Tuning a minibinder against ribosomal protein uL29

The target is large ribosomal subunit protein uL29 from Acidobacteriota, or possibly one domain of it.

Target sequence: MKLEELKDTKKIREFSLDQLKHEEKELKDQLLKLRFQLVAGQITNHNIIKAYKKGLARVKTVIVEKERSGAQNGK

Starting minibinder: SEQSEKNLKFISKNARKLFRRLLRKYKSGELDEEQAQKKARRYIRFIRGLYRELKLPDSKFKALMRELSKKFPDFSSDFLEAIKQ

Structure prediction before any mutation:
Amino acid sequence: MKLEELKDTKKIREFSLDQLKHEEKELKDQLLKLRFQLVAGQITNHNIIKAYKKGLARVKTVIVEKERSGAQNGK
Amino acid sequence: SEQSEKNLKFISKNARKLFRRLLRKYKSGELDEEQAQKKARRYIRFIRGLYRELKLPDSKFKALMRELSKKFPDFSSDFLEAIKQ
């Protein structure tokens, strides 16, 4: 999922529950990678990390919404 | 869990890279001993923070510190101090 899509909850809701669970895992991995790069001094700007953190929070919110509504694997 | 084991493996790999890079800077003279030790402690705190945030076992953190102490003896005191915490 691209960073632009992560900023828009309407776009996130278009993904299936299974796709969103996959994207959640990929986002967590990407965040770990970025945090190591930051501590090592390979990047100095926290804005990219903040954007991915906010995106992950939106994805988690939509996952909970779909699970509460009894949403199936994106059907 | 599978995700926890993936996270442990990822952190271990990147921790080794982090200290390998730090050692190069110390041996090249880019960092003096005090600067290198300060960065080592900062990296250890960062790794501990990841373990806490990801709810990874403290025993695995301590095992990593023991491994790093053997691989990077120049920083062994910092790794061993972290085990006491």
């Amino acid at each position: 999922m691209k960073l632009e899509e992560l900023k828009d909850t309407k776009k996130i809701r278009e993904f299936s529950l299974d796709q969103l669970k996959h994207e959640e895992k990929e986002l967590k991995d990407q965040l770990l990678k970025l945090r190591f790069q930051l501590v090592a001094g390979q990047i100095t700007n926290h804005n990219i990390i903040k954007a991915y953190k906010k995106g992950l929070a939106r994805v988690k919110t939509v996952i909970v919404e779909k699970e509460r509504s009894g949403a199936q694997n994106g059907k | 869990s599978e995700q926890s084991e993936k996270n442990l493996k990822f952190i271990s790999k990147n921790a080794r890279k982090l200290f390998r890079r730090l050692l190069r800077k110390y041996k090249s003279g880019e960092l003096d001993e005090e600067q290198a030790q300060k960065k080592a402690r900062r990296y250890i705190r960062f790794i501990r923070g990841l373990y806490r945030e990801l709810k990874l076992p403290d025993s695995k953190f301590k095992a990593l510190m023991r491994e790093l102490s053997k691989k990077f003896p120049d920083f062994s005191s910092d790794f061993l101090e972290a085990i006491k915490q």

Every structure and every effect on binding described here is a computer prediction, not a measurement.

Problem: Is this binder improved by N14Q?

Solution: It appears not; predicted binding is about the same. N14, in the binder's first helix, rests against the target's F36. Glutamine carries the same amide on a slightly longer arm and meets the same ring. The starting design remains the baseline, the best design so far, on which each candidate is built.

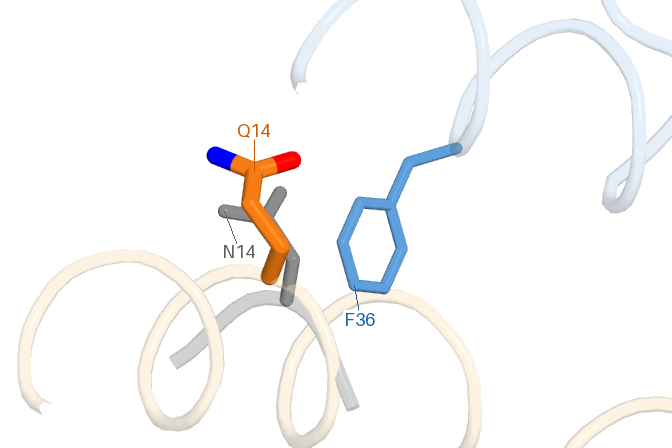
N14Q beside target F36, with the old side chain in gray, the new one in orange and target residues in blue. Each close-up shows one of several predicted models, with close polar atoms joined by dashes; a bond that most other predictions lack is treated as absent in the text.

Problem: What's the likely effect of N7L?

Solution: Likely no real change in modelled binding. Binder N7, in the first helix, only grazes the target's L32. Leucine might seem a natural partner for another leucine, but it makes no firmer contact, and binder I11 loses touch with target F36. The baseline stays.

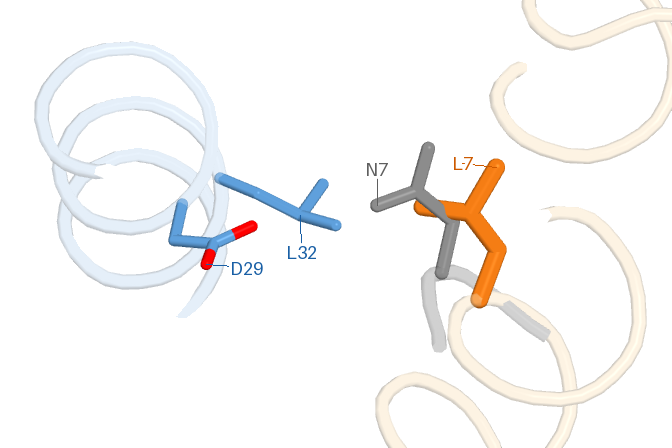
N7L with target D29 and L32.

Problem: With A15E and L50R, does the binder become less sticky toward the target?

Solution: Yes, it is predicted to be far less sticky. In the baseline, A15 on the first helix brushes target F36, while L50 on the second lies against target L32 and F36. The candidate cannot be placed reliably on the target. Bringing charges to this greasy patch is plausibly costly, since they must shed water, but neither substitution can be blamed alone. Both are dropped.

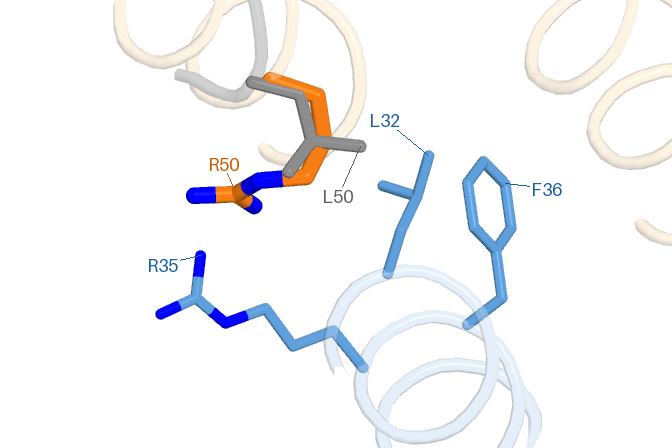
L50R with target L32, R35 and F36.

Problem: Does R42K improve this binder?

Solution: It appears not; computed binding hardly moves. R42, in the binder's second helix, makes only glancing contact with target V39. Lysine keeps both the positive charge and that light touch, and the baseline is unchanged.

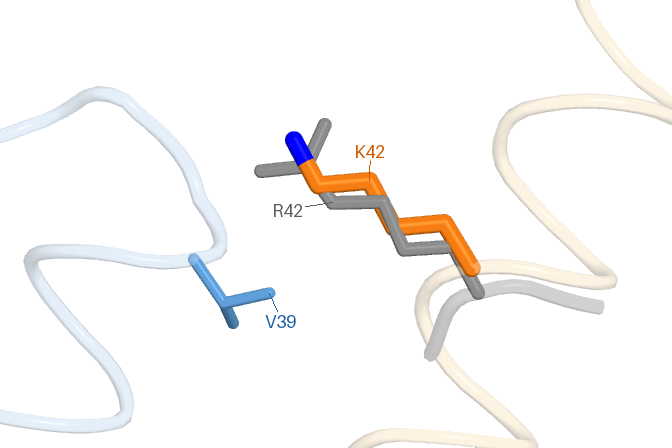
R42K near target V39.

Problem: What is K6R likely to do?

Solution: It brings a predicted gain in binding. K6, in the binder's first helix, forms a salt bridge with target D29. Arginine keeps that pairing and also reaches target E26. Its broad guanidinium group probably suits this spot because it can span acidic side chains about a helical turn apart. K6R joins the baseline.

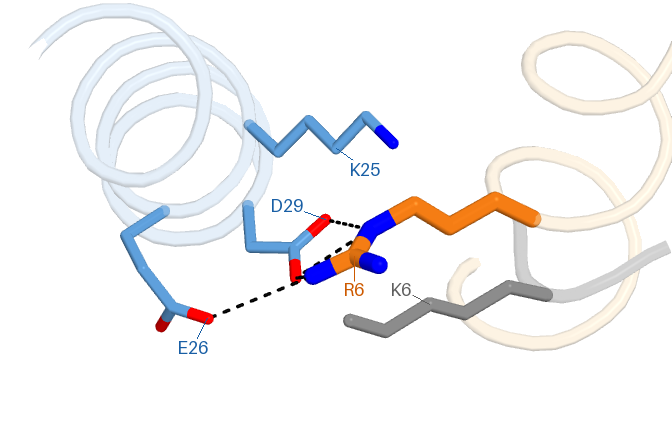
K6R with target K25, E26 and D29.

Problem: Do Q3D and Y43F together make the binder less sticky?

Solution: Yes, less sticky in the prediction. Binder position 3, in the first helix, skims target K25 and K28 before and after, so the new acid finds no salt bridge. In the second helix, Y43 leans on target V39 and A40, whereas phenylalanine, lacking the hydroxyl, keeps only V39. Binder R6 also parts from target E26, and binder F10 from target D29. Either substitution could be responsible, and neither is kept.

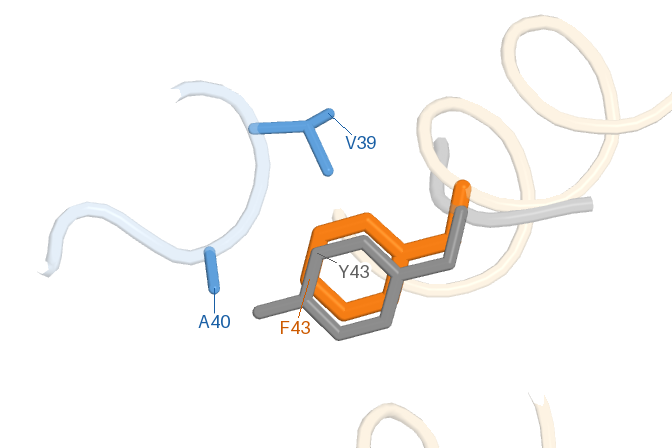
Y43F with target V39 and A40.

Problem: Is the binder improved by N7K with I11P?

Solution: It appears not; predicted binding worsens greatly. In the baseline's first helix, N7 lies at the edge of target L32 and I11 sits against target F36. With both replaced, no dependable bound arrangement emerges. Proline lacks the backbone hydrogen that a helix needs, so it may distort this one, though the lysine's share is unknown. The baseline stands.

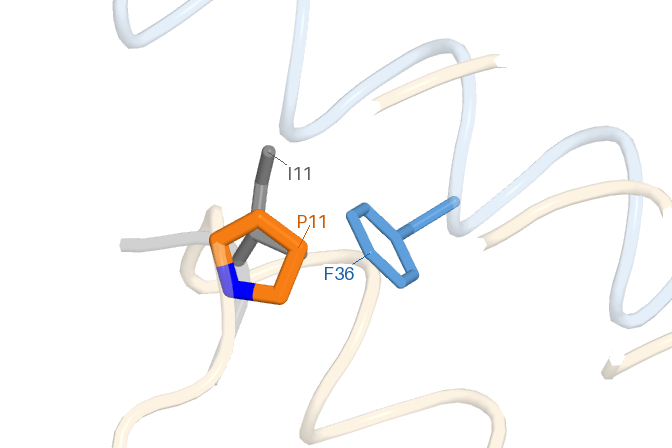
I11P near target F36, with the candidate laid onto the earlier design's pose.

Problem: What's the likely effect of L18M?

Solution: Likely no real change in computed binding. L18, in the binder's first helix, nestles among target F36, V39 and A40. Methionine keeps F36 and V39 but gives up A40, while binder I47 comes into contact with F36. A flexible hydrophobic chain seems an adequate stand-in, but the baseline keeps leucine.

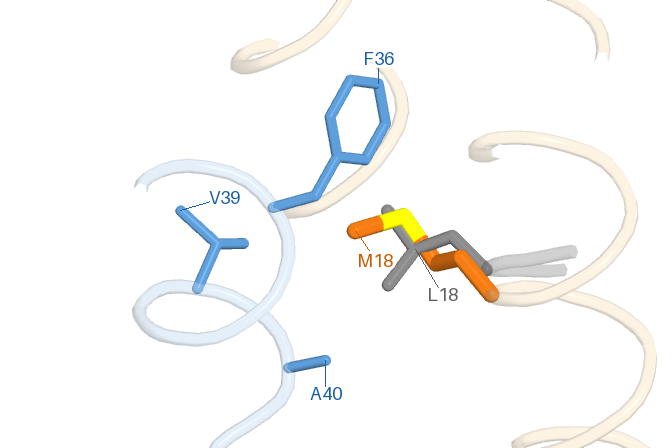
L18M with target F36, V39 and A40.

Problem: With Y51F, does the binder become less sticky?

Solution: No, it is expected to be about equally sticky. Neither tyrosine nor phenylalanine at this second-helix position makes lasting contact with the target. A salt bridge appears elsewhere, between binder E2 and target K25, without a clear benefit. The substitution is left behind.

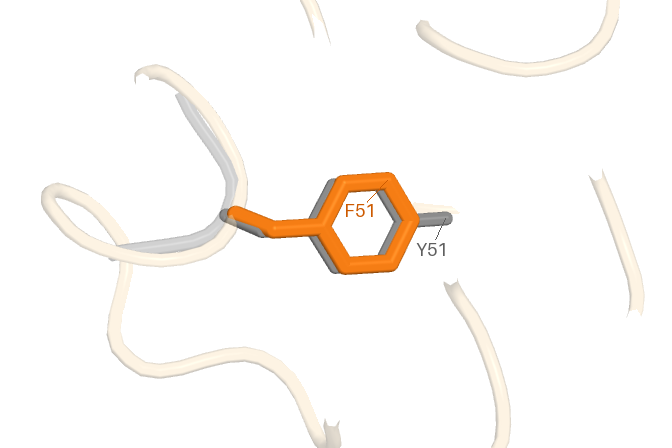
Y51F, with no target residue close enough to be drawn.

Problem: Does L18F make this a better binder?

Solution: It appears not; modelled binding worsens. Leucine touches target F36, V39 and A40, but phenylalanine holds steadily to none of them. Elsewhere, binder F10 shifts from target D29 to F36, binder I47 also meets F36, binder Q3 hydrogen-bonds to D29, and binder R6 loses target E26. Since methionine is tolerated here, the ring's rigid bulk is the likely trouble. L18 stays.

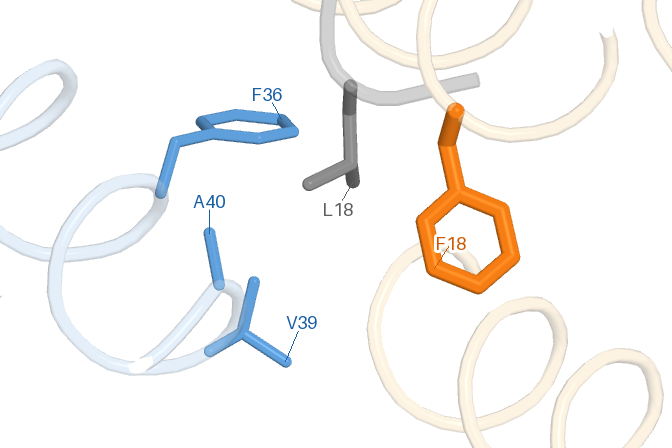
L18F with target F36, V39 and A40.

Problem: What effect is E2F likely to have?

Solution: Little or none on predicted binding. E2, at the start of the binder's first helix, only brushes target K25 in the baseline, and phenylalanine finds no stable partner. There seems to be little for a ring to grip here, and the baseline keeps its glutamate.

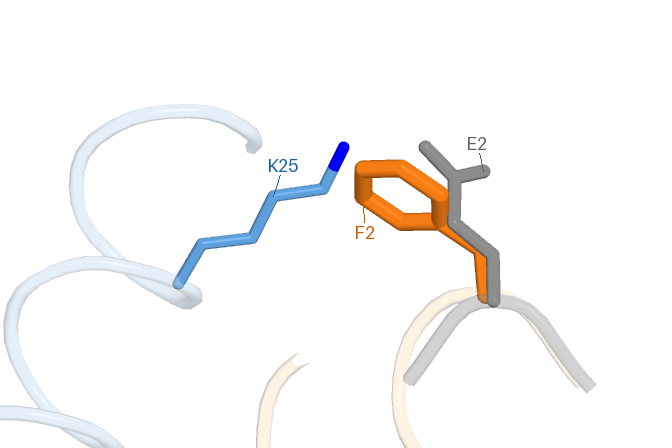
E2F near target K25.

Problem: Does L54F leave the binder less sticky toward the target?

Solution: No, it is computed to be about as sticky. L54, in the binder's second helix, lies against target L32, and phenylalanine does the same. Unlike position 18, this site appears to have room for a ring, though the added size earns nothing. The baseline is unchanged.

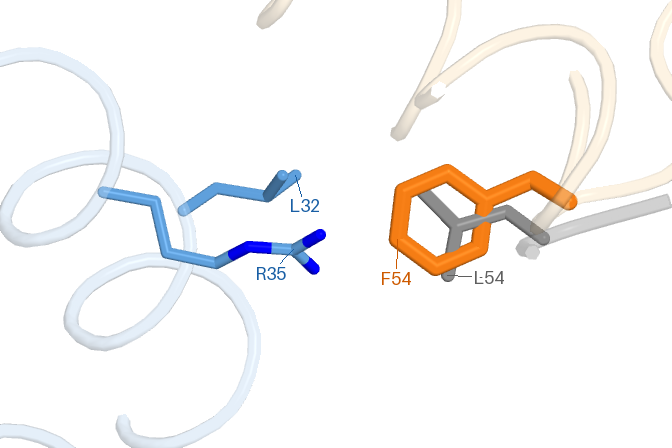
L54F with target L32 and R35.

Problem: Is this binder improved by F46Y and E53W together?

Solution: It appears not; predicted binding is far worse. Both sit in the second helix. Binder F46 covers target R35, F36 and V39, whereas tyrosine loses F36 and adds a hydrogen bond to the backbone of R35. Tryptophan replaces binder E53's salt bridge to R35 with packing against target L31, L32 and R35.

The binder's first helix adjusts too. Its Q3, F10 and I11 gain target D29, F36 and L32 respectively, while its R6, F10 and L18 lose target E26, D29 and F36. The new contacts apparently cannot repay the lost charge pairing and packing, though the cost cannot be split between the substitutions. Both are discarded.

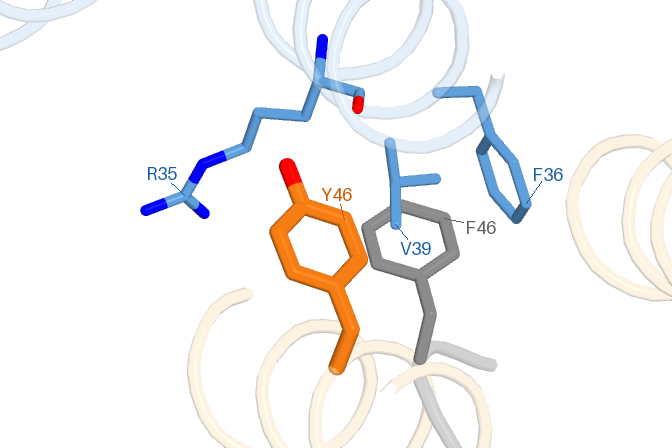
F46Y with target R35, F36 and V39.

Problem: What's the likely effect of L18M combined with L54P?

Solution: Likely a loss in modelled binding. Binder M18 behaves as before, keeping target F36 and V39 and losing A40, as binder I47 gains F36. Proline gives up position 54's contact with target L32, and the neighboring binder E53 loses its salt bridge to target R35. Because L18M alone changes little, proline is the likelier cause, perhaps by disturbing this stretch of the second helix. Neither is carried forward.

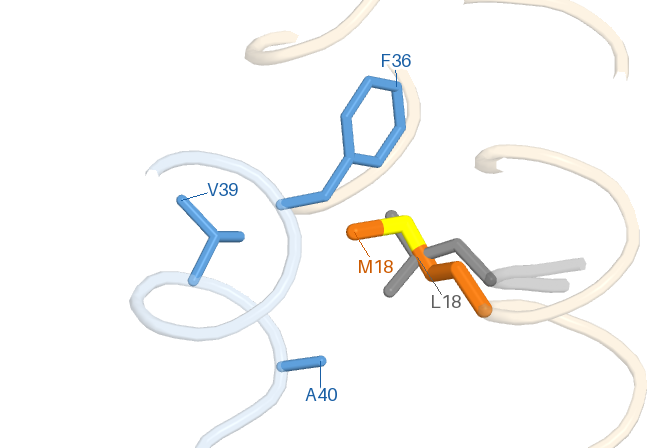
L18M, from the paired substitutions, with target F36, V39 and A40.

Problem: With N7D, does the binder become less sticky?

Solution: No, it is predicted to be about equally sticky. Binder N7 grazes target L32, while aspartate puts a negative charge close to target D29. Like charges should repel, and the contacts do not explain why no penalty shows. The baseline keeps asparagine.

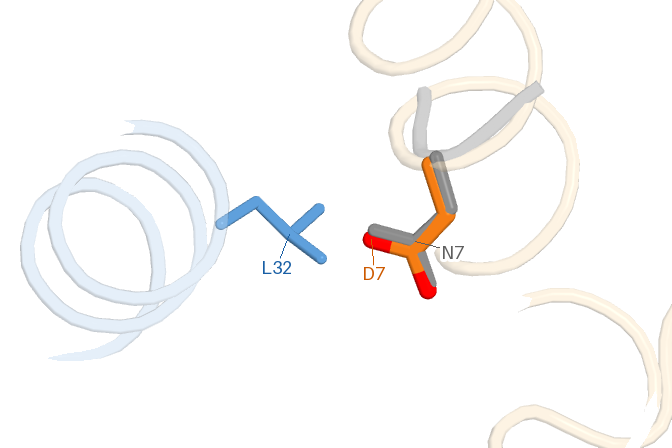
N7D near target L32.

Problem: Is the binder improved by R21N?

Solution: It appears not; expected binding stays much the same. R21, in the binder's first helix, lies along Q42 in a target loop, and the shorter asparagine scarcely reaches it. That contact seems to contribute little. The baseline holds.

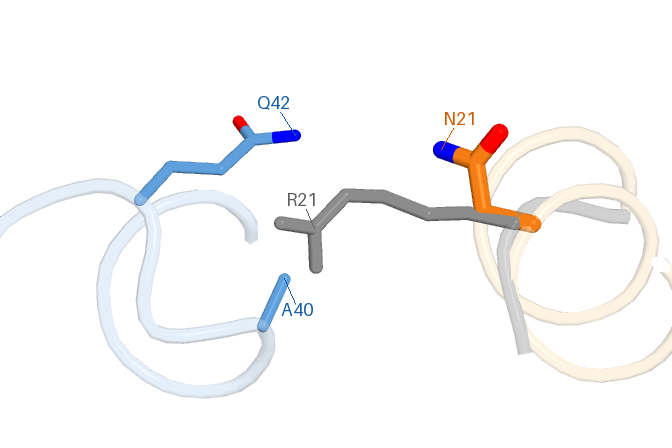
R21N with target A40 and Q42.

Problem: What are F10V and N14Q likely to do together?

Solution: They give a predicted gain in binding. In the first helix, binder F10 touches target D29, L32 and K33. The smaller valine keeps D29 and L32, and Q14, a turn along, takes up K33 while retaining N14's contact with target F36. Binder E2 now forms a salt bridge with target K25, binder R6 rests against that same lysine, and binder N7 settles onto L32.

Removing the ring may make room for glutamine and let the helix seat more closely. N14Q alone makes little difference in the starting design and F10V is untested alone, so the credit goes to the pair. Both join K6R in the baseline.

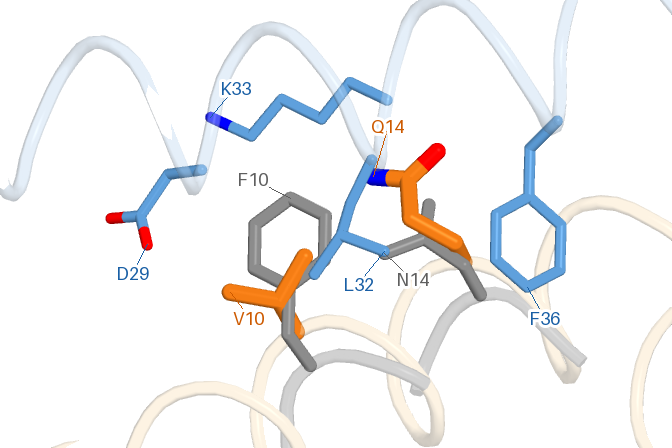
F10V and N14Q with target D29, L32, K33 and F36.

Problem: Does R21S make the binder less sticky toward the target?

Solution: No, it is modelled as about equally sticky. In the new baseline, R21 hydrogen-bonds to the backbone of target A40 and lies against target Q42. Serine keeps neither contact, which suggests, as R21N does, that this edge of the interface bears little load. Arginine stays.

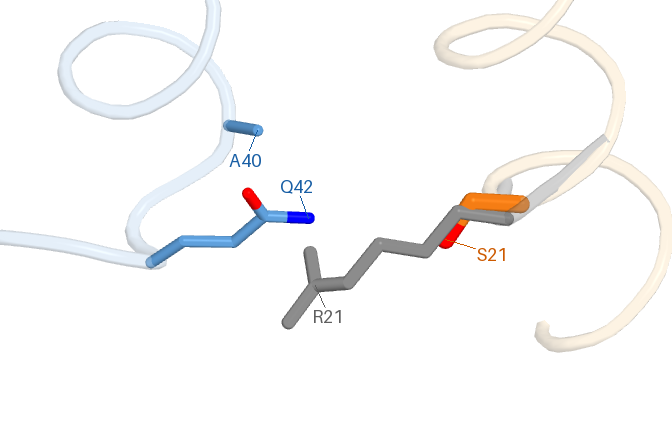
R21S with target A40 and Q42.

Problem: Is this binder improved by F46W?

Solution: It appears not; computed binding is essentially unchanged. Tryptophan covers target R35, F36 and V39 just as phenylalanine does, although binder Y43 loses target A40. This second-helix site seems to accept a larger ring without rewarding it, so F46 remains.

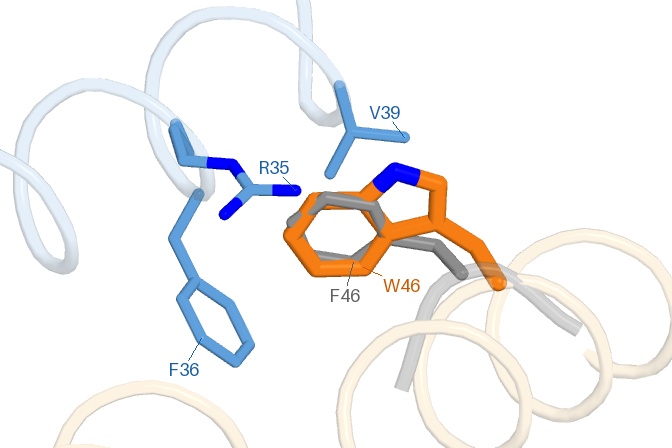
F46W with target R35, F36 and V39.

The best design overall carries K6R, F10V and N14Q. It is predicted to bind far better than the starting design, and its interface is modelled with confidence.

Final sequence: SEQSERNLKVISKQARKLFRRLLRKYKSGELDEEQAQKKARRYIRFIRGLYRELKLPDSKFKALMRELSKKFPDFSSDFLEAIKQ

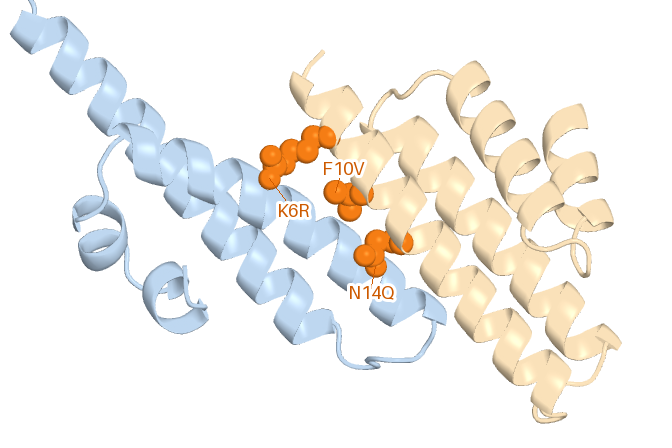
The final complex, with the target in pale blue, the binder in pale orange and the side chains that differ from the start as orange spheres.

What this target wants, as far as the predictions go, is hydrophobic cover for its helical face at L32, F36, V39 and A40. The binder supplies it through V10, I11 and L18 on the first helix and Y43, F46, I47 and L50 on the second. Shape matters: position 18 accepts leucine or methionine but fares worse with phenylalanine, position 46 accepts phenylalanine or tryptophan, and nearby position 54 takes leucine or phenylalanine. A compact valine at 10 is favored in combination with glutamine at 14, which reaches target K33 and F36.

Around that core, the predictions favor complementary charges. Arginine at binder position 6 spans target E26 and D29 and does better than lysine. Binder E53 pairs with target R35 and looks worth keeping, since candidates that lose this bridge fare worse, although each has other changes too. Binder positions 2, 7, 21, 42 and 51 tolerate the single substitutions tried there and gain nothing from them.

The predictions argue against charged side chains facing the target's L32 and F36, prolines in the contacting helices, and the pairs Q3D with Y43F and F46Y with E53W. All these warnings come from combined substitutions, so they are less certain for any one residue. The favored binder has intact helices, a closely fitted hydrophobic center and well-placed opposite charges at its rim.